Scientist: The target is the Tle cognate immunity protein 4 C-terminal domain-containing protein from Pseudomonas otitidis, and the binder is a nanobody, numbered sequentially rather than by an antibody scheme.

Target sequence: MGDPQGKTYLEAKKDRLGVPVERKSLDLVEYPLNMPLSEAEYSAEYIYVPTDGVSGNGREFFCSVARPKDPSKARGDCRAFYYLSSGLLVDVLFDYRALPSWKAIVEEVRQTVEGIRR

Starting binder: EVQLLESGGGLVQPGGSLRLSCAASGRLIGVFSLAWFRQAPGKERELVSEILGFFKPNYADSVKGRFTISRDNSKNTLYLQMNSLKPEDTAVYYCNAELFAGGLVYSYWGQGTLVTVSS

Folding the sequences together gives this model.
Amino acid sequence: MGDPQGKTYLEAKKDRLGVPVERKSLDLVEYPLNMPLSEAEYSAEYIYVPTDGVSGNGREFFCSVARPKDPSKARGDCRAFYYLSSGLLVDVLFDYRALPSWKAIVEEVRQTVEGIRR
Amino acid sequence: EVQLLESGGGLVQPGGSLRLSCAASGRLIGVFSLAWFRQAPGKERELVSEILGFFKPNYADSVKGRFTISRDNSKNTLYLQMNSLKPEDTAVYYCNAELFAGGLVYSYWGQGTLVTVSS
């Protein structure tokens, strides 16, 4: 019944992607998700991928943002999935306003999770 | 491998209510999205409502204010509460889960439950 082939975030939502916007100061490309129902004044959903083209494990972010039209008032949450070779999945959740620090967040998660067996 | 099973469909009069359930065969781990779709005879399957991860639910304009999606993680079940039903809501309703595993997103579908809204 389902599609057993795995897909990247963008592939999984390819039919709903809006016009991408490069966020150069963040080193991310922002893909808005088109939803026929979303009230853009109140919330919007985005996929962020690194501009260097190196995406995957913990380097892609799925965010839901309130008041996206006014960036100074934008609030929301972002998540990323981090998979360990053991098969353990870490669901990383952080405040949207921390997105500019995403590189540090990714490295901290990796060190914390992979280092606990030292 | 996750299996999804919808239930709760049936025949209802206009203005009535139904609650659809989608039971998963195992724990839903790494949820990228959960959704309800519907397909009326002769039409393409359309998105009705979704939860993207832990975010606020989204709804098709045609059902906004009348339908409510929710989940119960302890019961491993997704719900669609449908109120103020109209004949145009007649369709087979499908549950969809997208799960993140091994660095990729995998999509799973239920077999559907029929909702008929008719006087």

What is the site like?

Colleague: It spans a target helix carrying Tyr9 and Lys13, strands carrying Phe62, Arg79 and Phe81, and nearby loops. The binder's CDR1 meets helix and strands, CDR2 lies largely against the strands, and CDR3 follows the target's N-terminal stretch. All structures and binding effects here are computed, with no experimental test.

Scientist: Does p.Asn58Ser, in CDR2, tend to improve or spoil binding?

Colleague: It is predicted to improve it, and is carried forward. Serine rests against target Met35 as asparagine does, while binder Glu50 gains a salt bridge to target Lys13. The smaller side chain may let its neighbours settle more favorably.

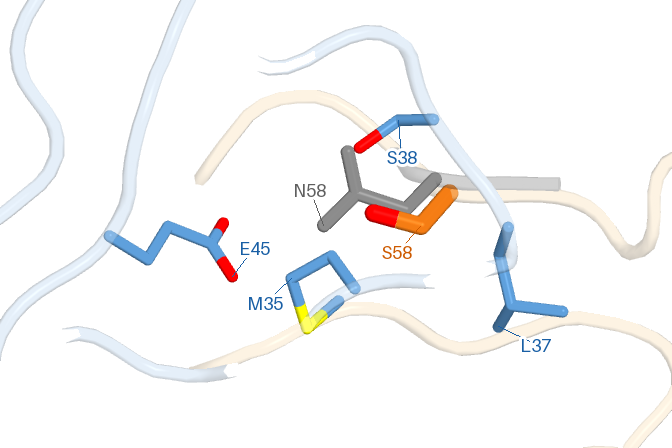
Binder p.Asn58Ser, old side chain gray and new orange, with target Met35, Leu37, Ser38 and Glu45 in blue. The close-ups each come from a single predicted structure, whose polar contacts are dashed; the description keeps to bonds found in a majority of the models.

Scientist: If p.Gly53Asp in CDR2 and p.Tyr108Arg in CDR3 were the only differences from the best design so far, would binding remain the same?

Colleague: No, predicted binding would fall sharply. Asp53 forms a salt bridge with target Arg79, which glycine only grazes, but Arg108 gives up tyrosine's contact with target Gly2, and binder Phe55 leaves target Asp77. Neither replacement can be blamed separately, though a new salt bridge evidently guarantees nothing.

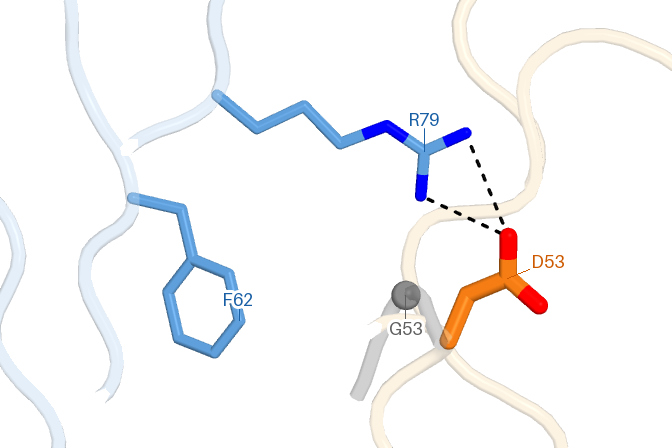
Binder p.Gly53Asp with target Phe62 and Arg79.

Scientist: Would you classify p.Phe100Tyr, in CDR3, as affinity-enhancing, affinity-reducing or neutral?

Colleague: Affinity-reducing, by prediction. The ring still meets target Tyr9, Phe81 and Leu89, and its hydroxyl hydrogen-bonds to the backbone of target Asn57. That bond may not repay the cost of stripping water from a hydroxyl in hydrophobic surroundings.

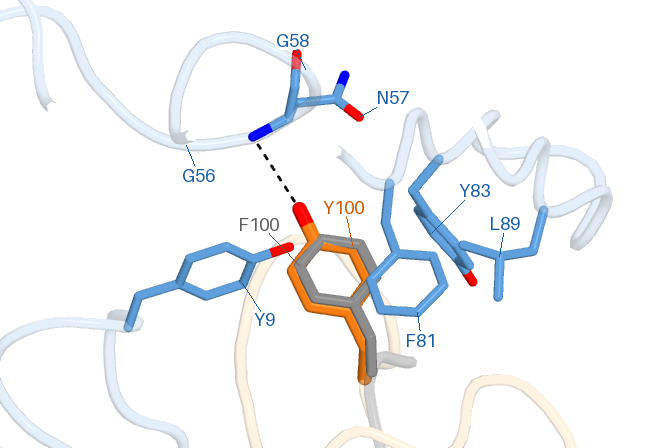
Binder p.Phe100Tyr with target Tyr9, Asn57, Phe81 and Leu89.

Scientist: Does p.Leu52Lys, in CDR2, make the binder stickier?

Colleague: No, it is expected to be far less sticky. Leucine lies against target Glu45 and Phe62, whereas the lysine variant cannot be placed reliably. Burying a positive charge near target Lys13 and Arg16 plausibly outweighs any attraction to the glutamate.

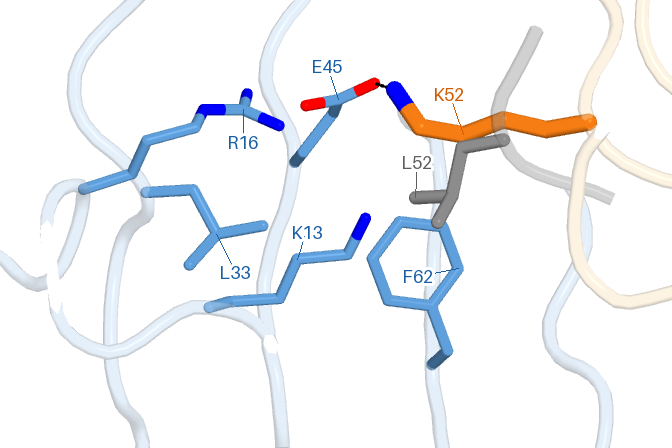
Binder p.Leu52Lys with target Lys13, Arg16, Glu45 and Phe62.

Scientist: Does p.Phe32Leu, in CDR1, help or harm binding?

Colleague: It harms predicted binding. Phenylalanine touches target Tyr9, Ala12, Lys13 and Phe62; leucine keeps only Tyr9 and adds Phe81. Target Lys13 also loses its bonds to binder Ser33 and Glu50. Leucine seems too small to span helix and strand as the ring does.

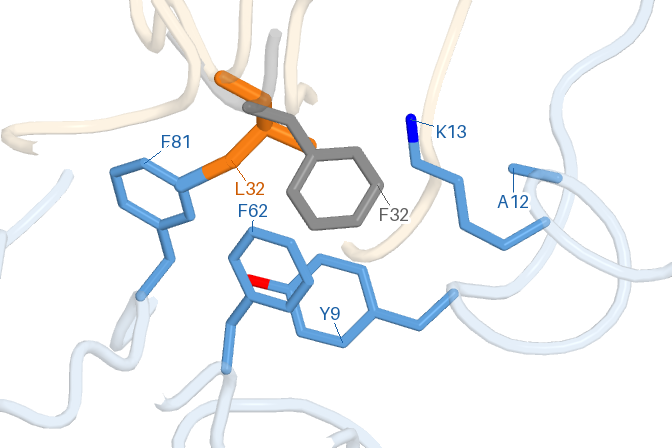
Binder p.Phe32Leu with target Tyr9, Ala12, Lys13, Phe62 and Phe81.

Scientist: Would binding stay the same with p.Ser33Glu in CDR1 and p.Val105Asp in CDR3?

Colleague: No, computed binding would drop greatly, with no dependable bound arrangement. Beforehand, Ser33 hydrogen-bonds to target Lys13, while Val105 pairs its backbone with target Lys7 and nestles against Tyr9 and Ala12. Aspartate probably suits that nonpolar patch poorly, but either replacement could contribute.

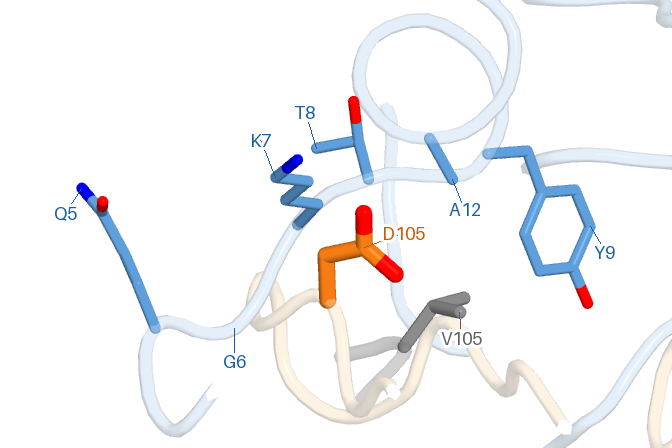
Binder p.Val105Asp, overlaid on the earlier design's pose, with target Lys7, Tyr9 and Ala12.

Scientist: How would you classify the affinity effect of p.Phe32Gln?

Colleague: As a predicted reduction. Glutamine keeps target Tyr9 and Phe62 and adds Phe81, but loses the ring's contacts with Ala12 and Lys13. Leucine loses those too, suggesting that this CDR1 position needs an aromatic ring's breadth against the helix.

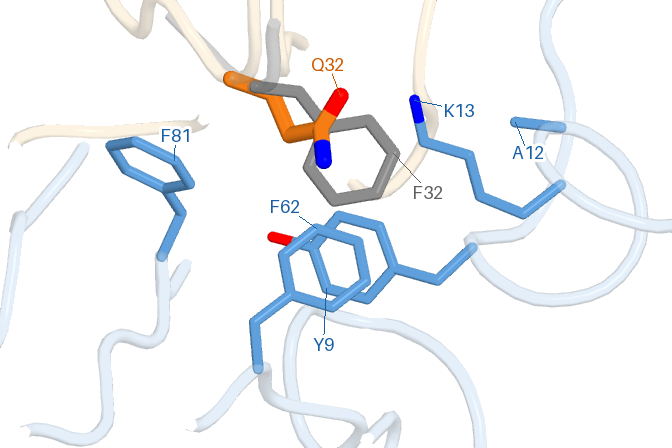
Binder p.Phe32Gln with target Tyr9, Ala12, Lys13, Phe62 and Phe81.

Scientist: Is the binder stickier with p.Val31Glu, in CDR1?

Colleague: No, much less sticky in the prediction. Valine only brushes target Arg79 and Phe81, and although glutamate might seem a natural partner for arginine, the variant finds no convincing placement. Those light contacts do not explain so large a loss.

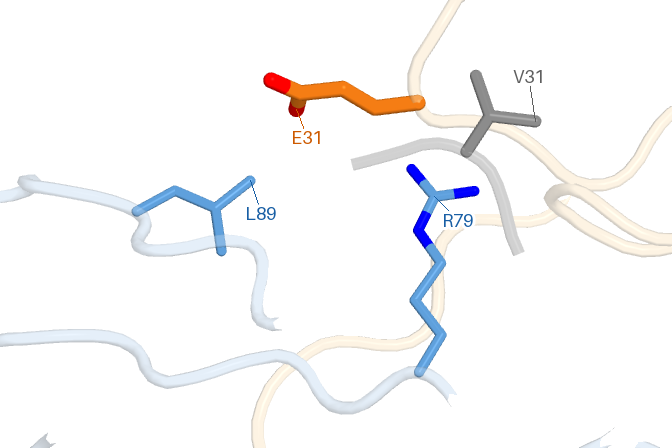
Binder p.Val31Glu, overlaid on the earlier design's pose, with target Arg79 and Leu89.

Scientist: Does p.Gly103Glu, in CDR3, tend to improve or spoil binding?

Colleague: It tends to spoil modelled binding. Glycine hardly reaches target Tyr83, while glutamate lies against target Gly56 without gaining a charged partner. The loop may need glycine's flexibility, or the unpaired charge may be costly.

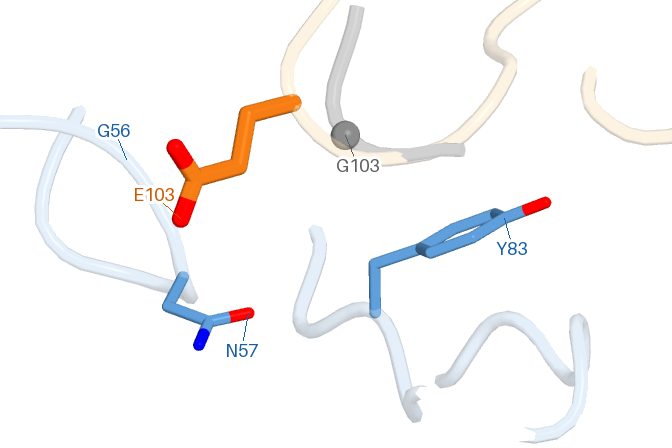
Binder p.Gly103Glu with target Gly56, Asn57 and Tyr83.

Scientist: If p.Phe100Met were the only difference, would binding remain the same?

Colleague: Yes, about the same by prediction, so Phe100 stays. Methionine retains target Tyr9 and Phe81 but loses Leu89. Together with the tyrosine variant, this suggests that nonpolar character matters more here than aromaticity. Binder Ser33 also loses its hydrogen bond to target Lys13, so that bond appears dispensable.

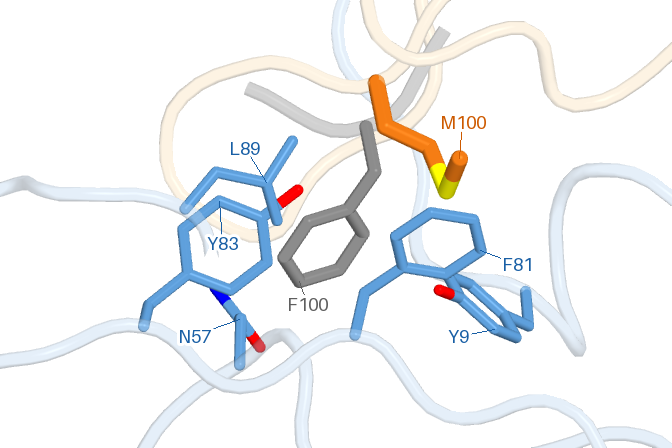
Binder p.Phe100Met with target Tyr9, Phe81, Tyr83 and Leu89.

Scientist: Is p.Ser107Asp, in CDR3, affinity-enhancing, affinity-reducing or neutral?

Colleague: It is computed to be affinity-reducing. Serine shares a backbone-to-backbone hydrogen bond with target Asp3, whereas aspartate makes no lasting contact. Repulsion between the acidic side chains may pull the backbones apart.

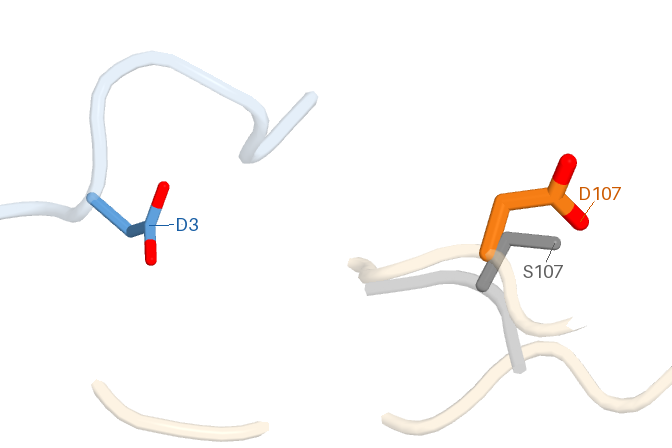
Binder p.Ser107Asp with target Asp3.

Scientist: Do p.Phe54Leu in CDR2 and p.Tyr106Ile in CDR3 make the binder stickier?

Colleague: No, far less sticky, the prediction says. Phe54 leans on target Arg79, and Tyr106 on target Pro4, Gln5 and Gly6; with both replaced, the binder's position is uncertain. Flat rings may cover these surfaces better than branched chains, but their separate contributions are unknown.

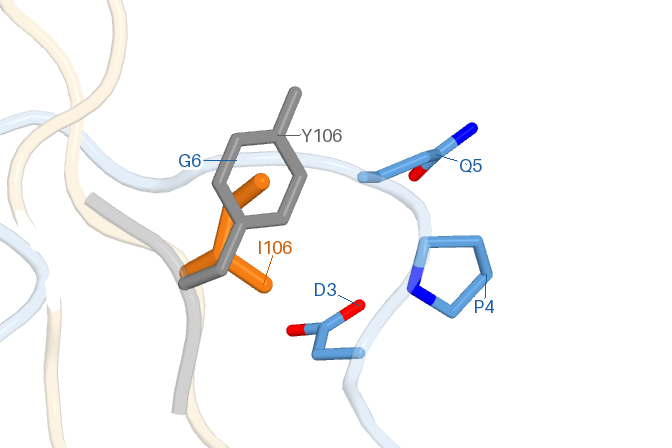
Binder p.Tyr106Ile with target Asp3, Pro4, Gln5 and Gly6.

Scientist: Does p.Val105Glu improve or spoil binding?

Colleague: It is predicted to spoil it badly. Valine fits against target Tyr9 and Ala12, beside its backbone bond to Lys7, while the glutamate variant yields no trustworthy complex. This single replacement strengthens the inference that the patch tolerates acidic side chains poorly.

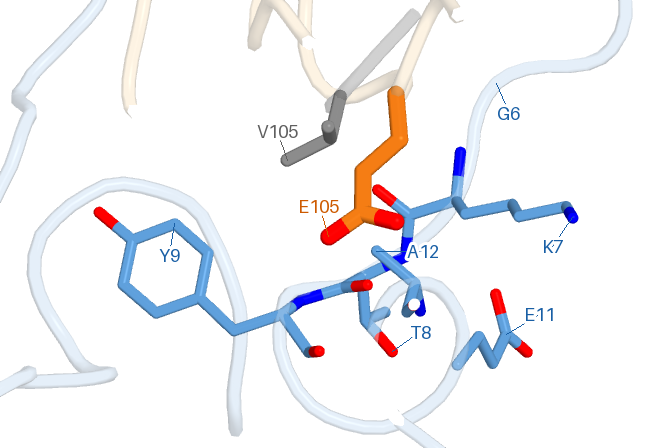
Binder p.Val105Glu, overlaid on the earlier design's pose, with target Lys7, Tyr9, Glu11 and Ala12.

Scientist: With p.Lys56Arg in CDR2 and p.Leu104Arg in CDR3, would binding remain the same?

Colleague: No, predicted binding would rise greatly, and both join the best design so far. Arg104 keeps leucine's contacts with target Gly6 and Lys7, adding a hydrogen bond to the Gly6 backbone and a salt bridge to target Glu11. Lys56 only skims target Glu45, and Arg56 has no stable partner here. Arg104 looks the likelier contributor, with a stem that packs and a tip that bonds, but no variant isolates it.

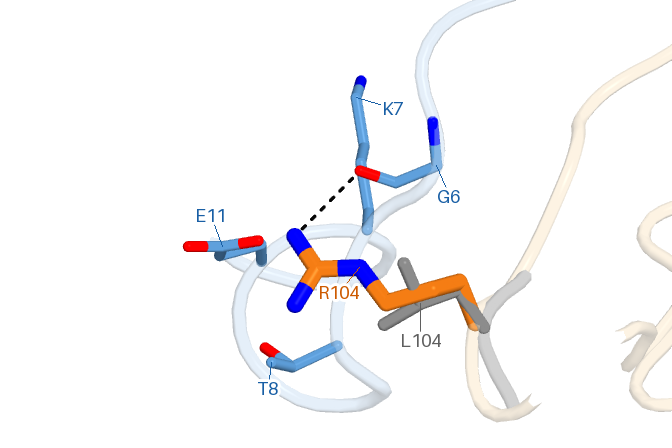
Binder p.Leu104Arg with target Gly6, Lys7, Thr8 and Glu11.

Scientist: How would you classify p.Ala101Arg with p.Ser107Asp, both in CDR3?

Colleague: Strongly affinity-reducing, as modelled. Position 101 scarcely meets target Tyr83 with either side chain. Asp107 again forfeits the backbone bond to target Asp3, merely grazing Pro4 and Lys7. That fits its earlier effect, though Arg101 may add to the loss.

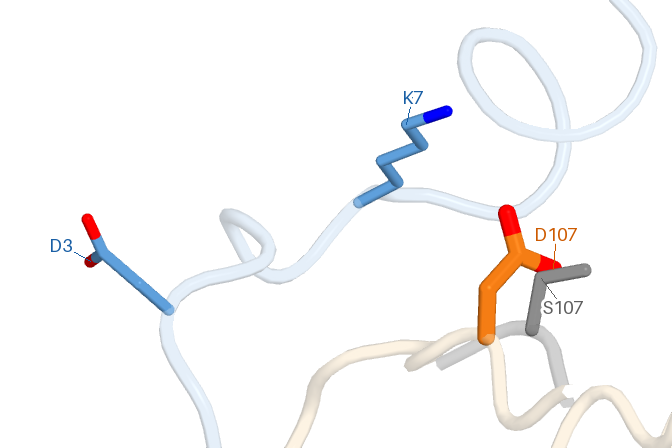
Binder p.Ser107Asp with target Asp3 and Lys7.

Scientist: Does p.Gly102Arg, in CDR3, make the binder stickier?

Colleague: No, it is predicted to be about equally sticky, and is not kept. Glycine's backbone hydrogen bond to target Tyr83 gives way to a glancing contact, while binder Leu47 gains contact with target Met35. These changes may offset each other.

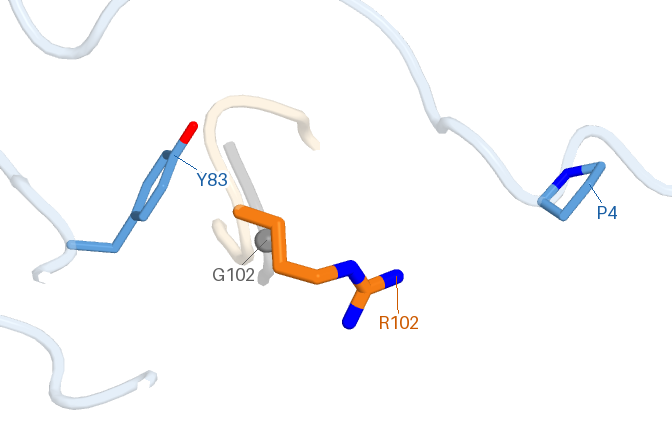
Binder p.Gly102Arg with target Pro4 and Tyr83.

Scientist: Does p.Ser33Tyr, in CDR1, tend to improve or spoil binding?

Colleague: It improves predicted binding and is carried forward. Serine offers just a hydrogen bond to target Lys13; tyrosine lies against Lys13 and Met35 and hydrogen-bonds to target Arg16. Binder Glu50 loses its salt bridge to Lys13 but bonds to the backbone of target Leu37. The ring probably fills space that serine leaves empty, while delivering its hydroxyl to a polar partner.

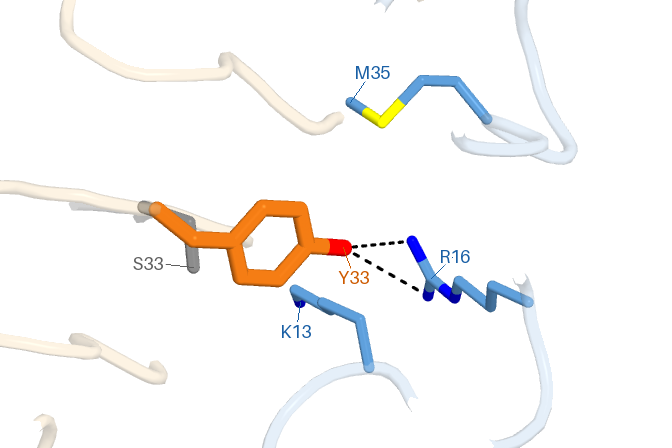
Binder p.Ser33Tyr with target Lys13, Arg16 and Met35.

Scientist: Would binding be unchanged by p.Tyr33Ser together with p.Phe55Gly, in CDR2?

Colleague: No, it is expected to fall steeply. Ser33 gives up tyrosine's contacts and only brushes target Lys13. Phe55 covers target Phe62 to Ser64, Asp77 to Arg79, and Leu93, whereas glycine hardly reaches Ser64. Binder Phe54 takes over part of that surface, apparently not enough. Undoing the tyrosine presumably explains some of the loss, and uncovering the strands the rest.

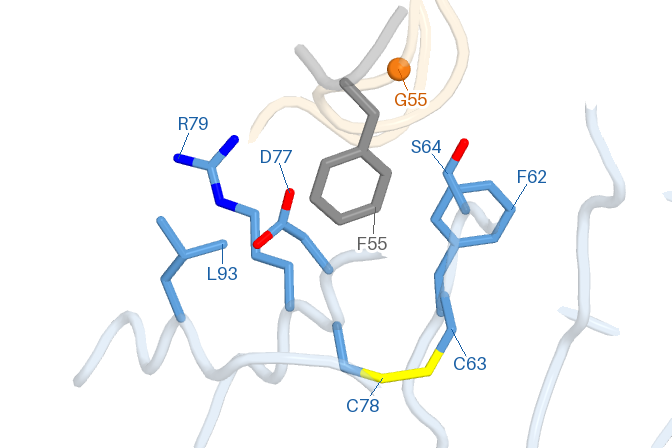
Binder p.Phe55Gly with target Phe62, Ser64, Asp77, Arg79 and Leu93.

Scientist: Is p.Phe32Leu in CDR1 with p.Glu98Gln in CDR3 affinity-enhancing, affinity-reducing or neutral?

Colleague: Greatly affinity-reducing, by prediction. Leu32 keeps target Tyr9 and Phe62 and adds Phe81, but loses Lys13. Gln98 makes a hydrogen bond to that lysine in place of a salt bridge, and binder Tyr33 slips off target Lys13 and Met35. The replacements plausibly combine to loosen the hold on Lys13, although Gln98 is never seen alone.

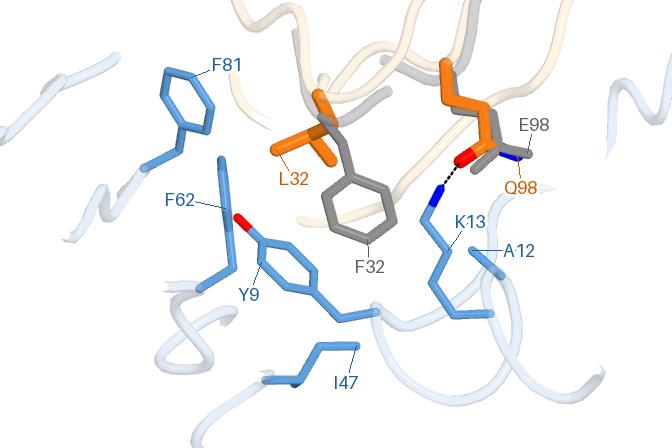
Binder p.Phe32Leu and p.Glu98Gln with target Tyr9, Lys13, Phe62 and Phe81.

Scientist: Which design is best overall?

Colleague: The one carrying p.Asn58Ser, p.Lys56Arg, p.Leu104Arg and p.Ser33Tyr. Its predicted binding is far better than the starting design's, with a confidently modelled interface in which Arg56 now hydrogen-bonds to target Ser43.

Final sequence: EVQLLESGGGLVQPGGSLRLSCAASGRLIGVFYLAWFRQAPGKERELVSEILGFFRPSYADSVKGRFTISRDNSKNTLYLQMNSLKPEDTAVYYCNAELFAGGRVYSYWGQGTLVTVSS

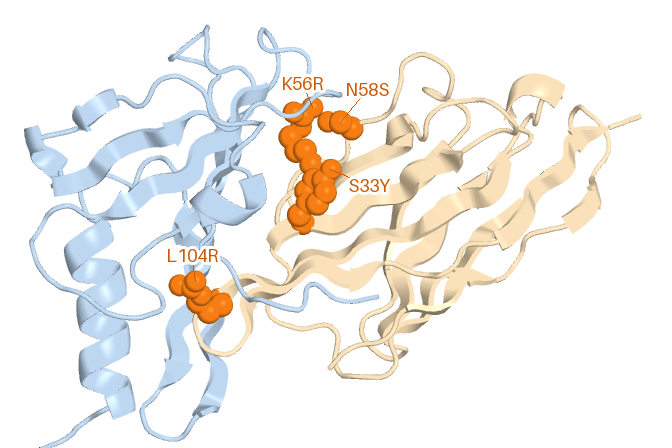
The whole final complex, target pale blue and binder pale orange, with side chains that differ from the start as orange spheres.

Scientist: What does this target want from a binder?

Colleague: The predictions favor a largely aromatic core: binder Phe32 between helix and strands, Phe55 across the strands, and Tyr33 reaching target Lys13, Arg16 and Met35. They favor nonpolar side chains at binder positions 52, 100 and 105, with methionine an acceptable alternative at 100, and serine over asparagine at 58.

Around that core, they favor matched charges, with binder Glu98 facing target Lys13, Glu50 facing target Arg16 and, probably, Arg104 facing target Glu11. Binder Val105 and Ser107 should keep their backbone bonds to the target's N-terminal stretch.

They disfavor acidic residues at binder positions 31, 103, 105 and 107, lysine at 52, tyrosine at 100, and losing the rings at 54 and 106 together. New polar bonds seem to pay when, as with Tyr33, they come with better packing.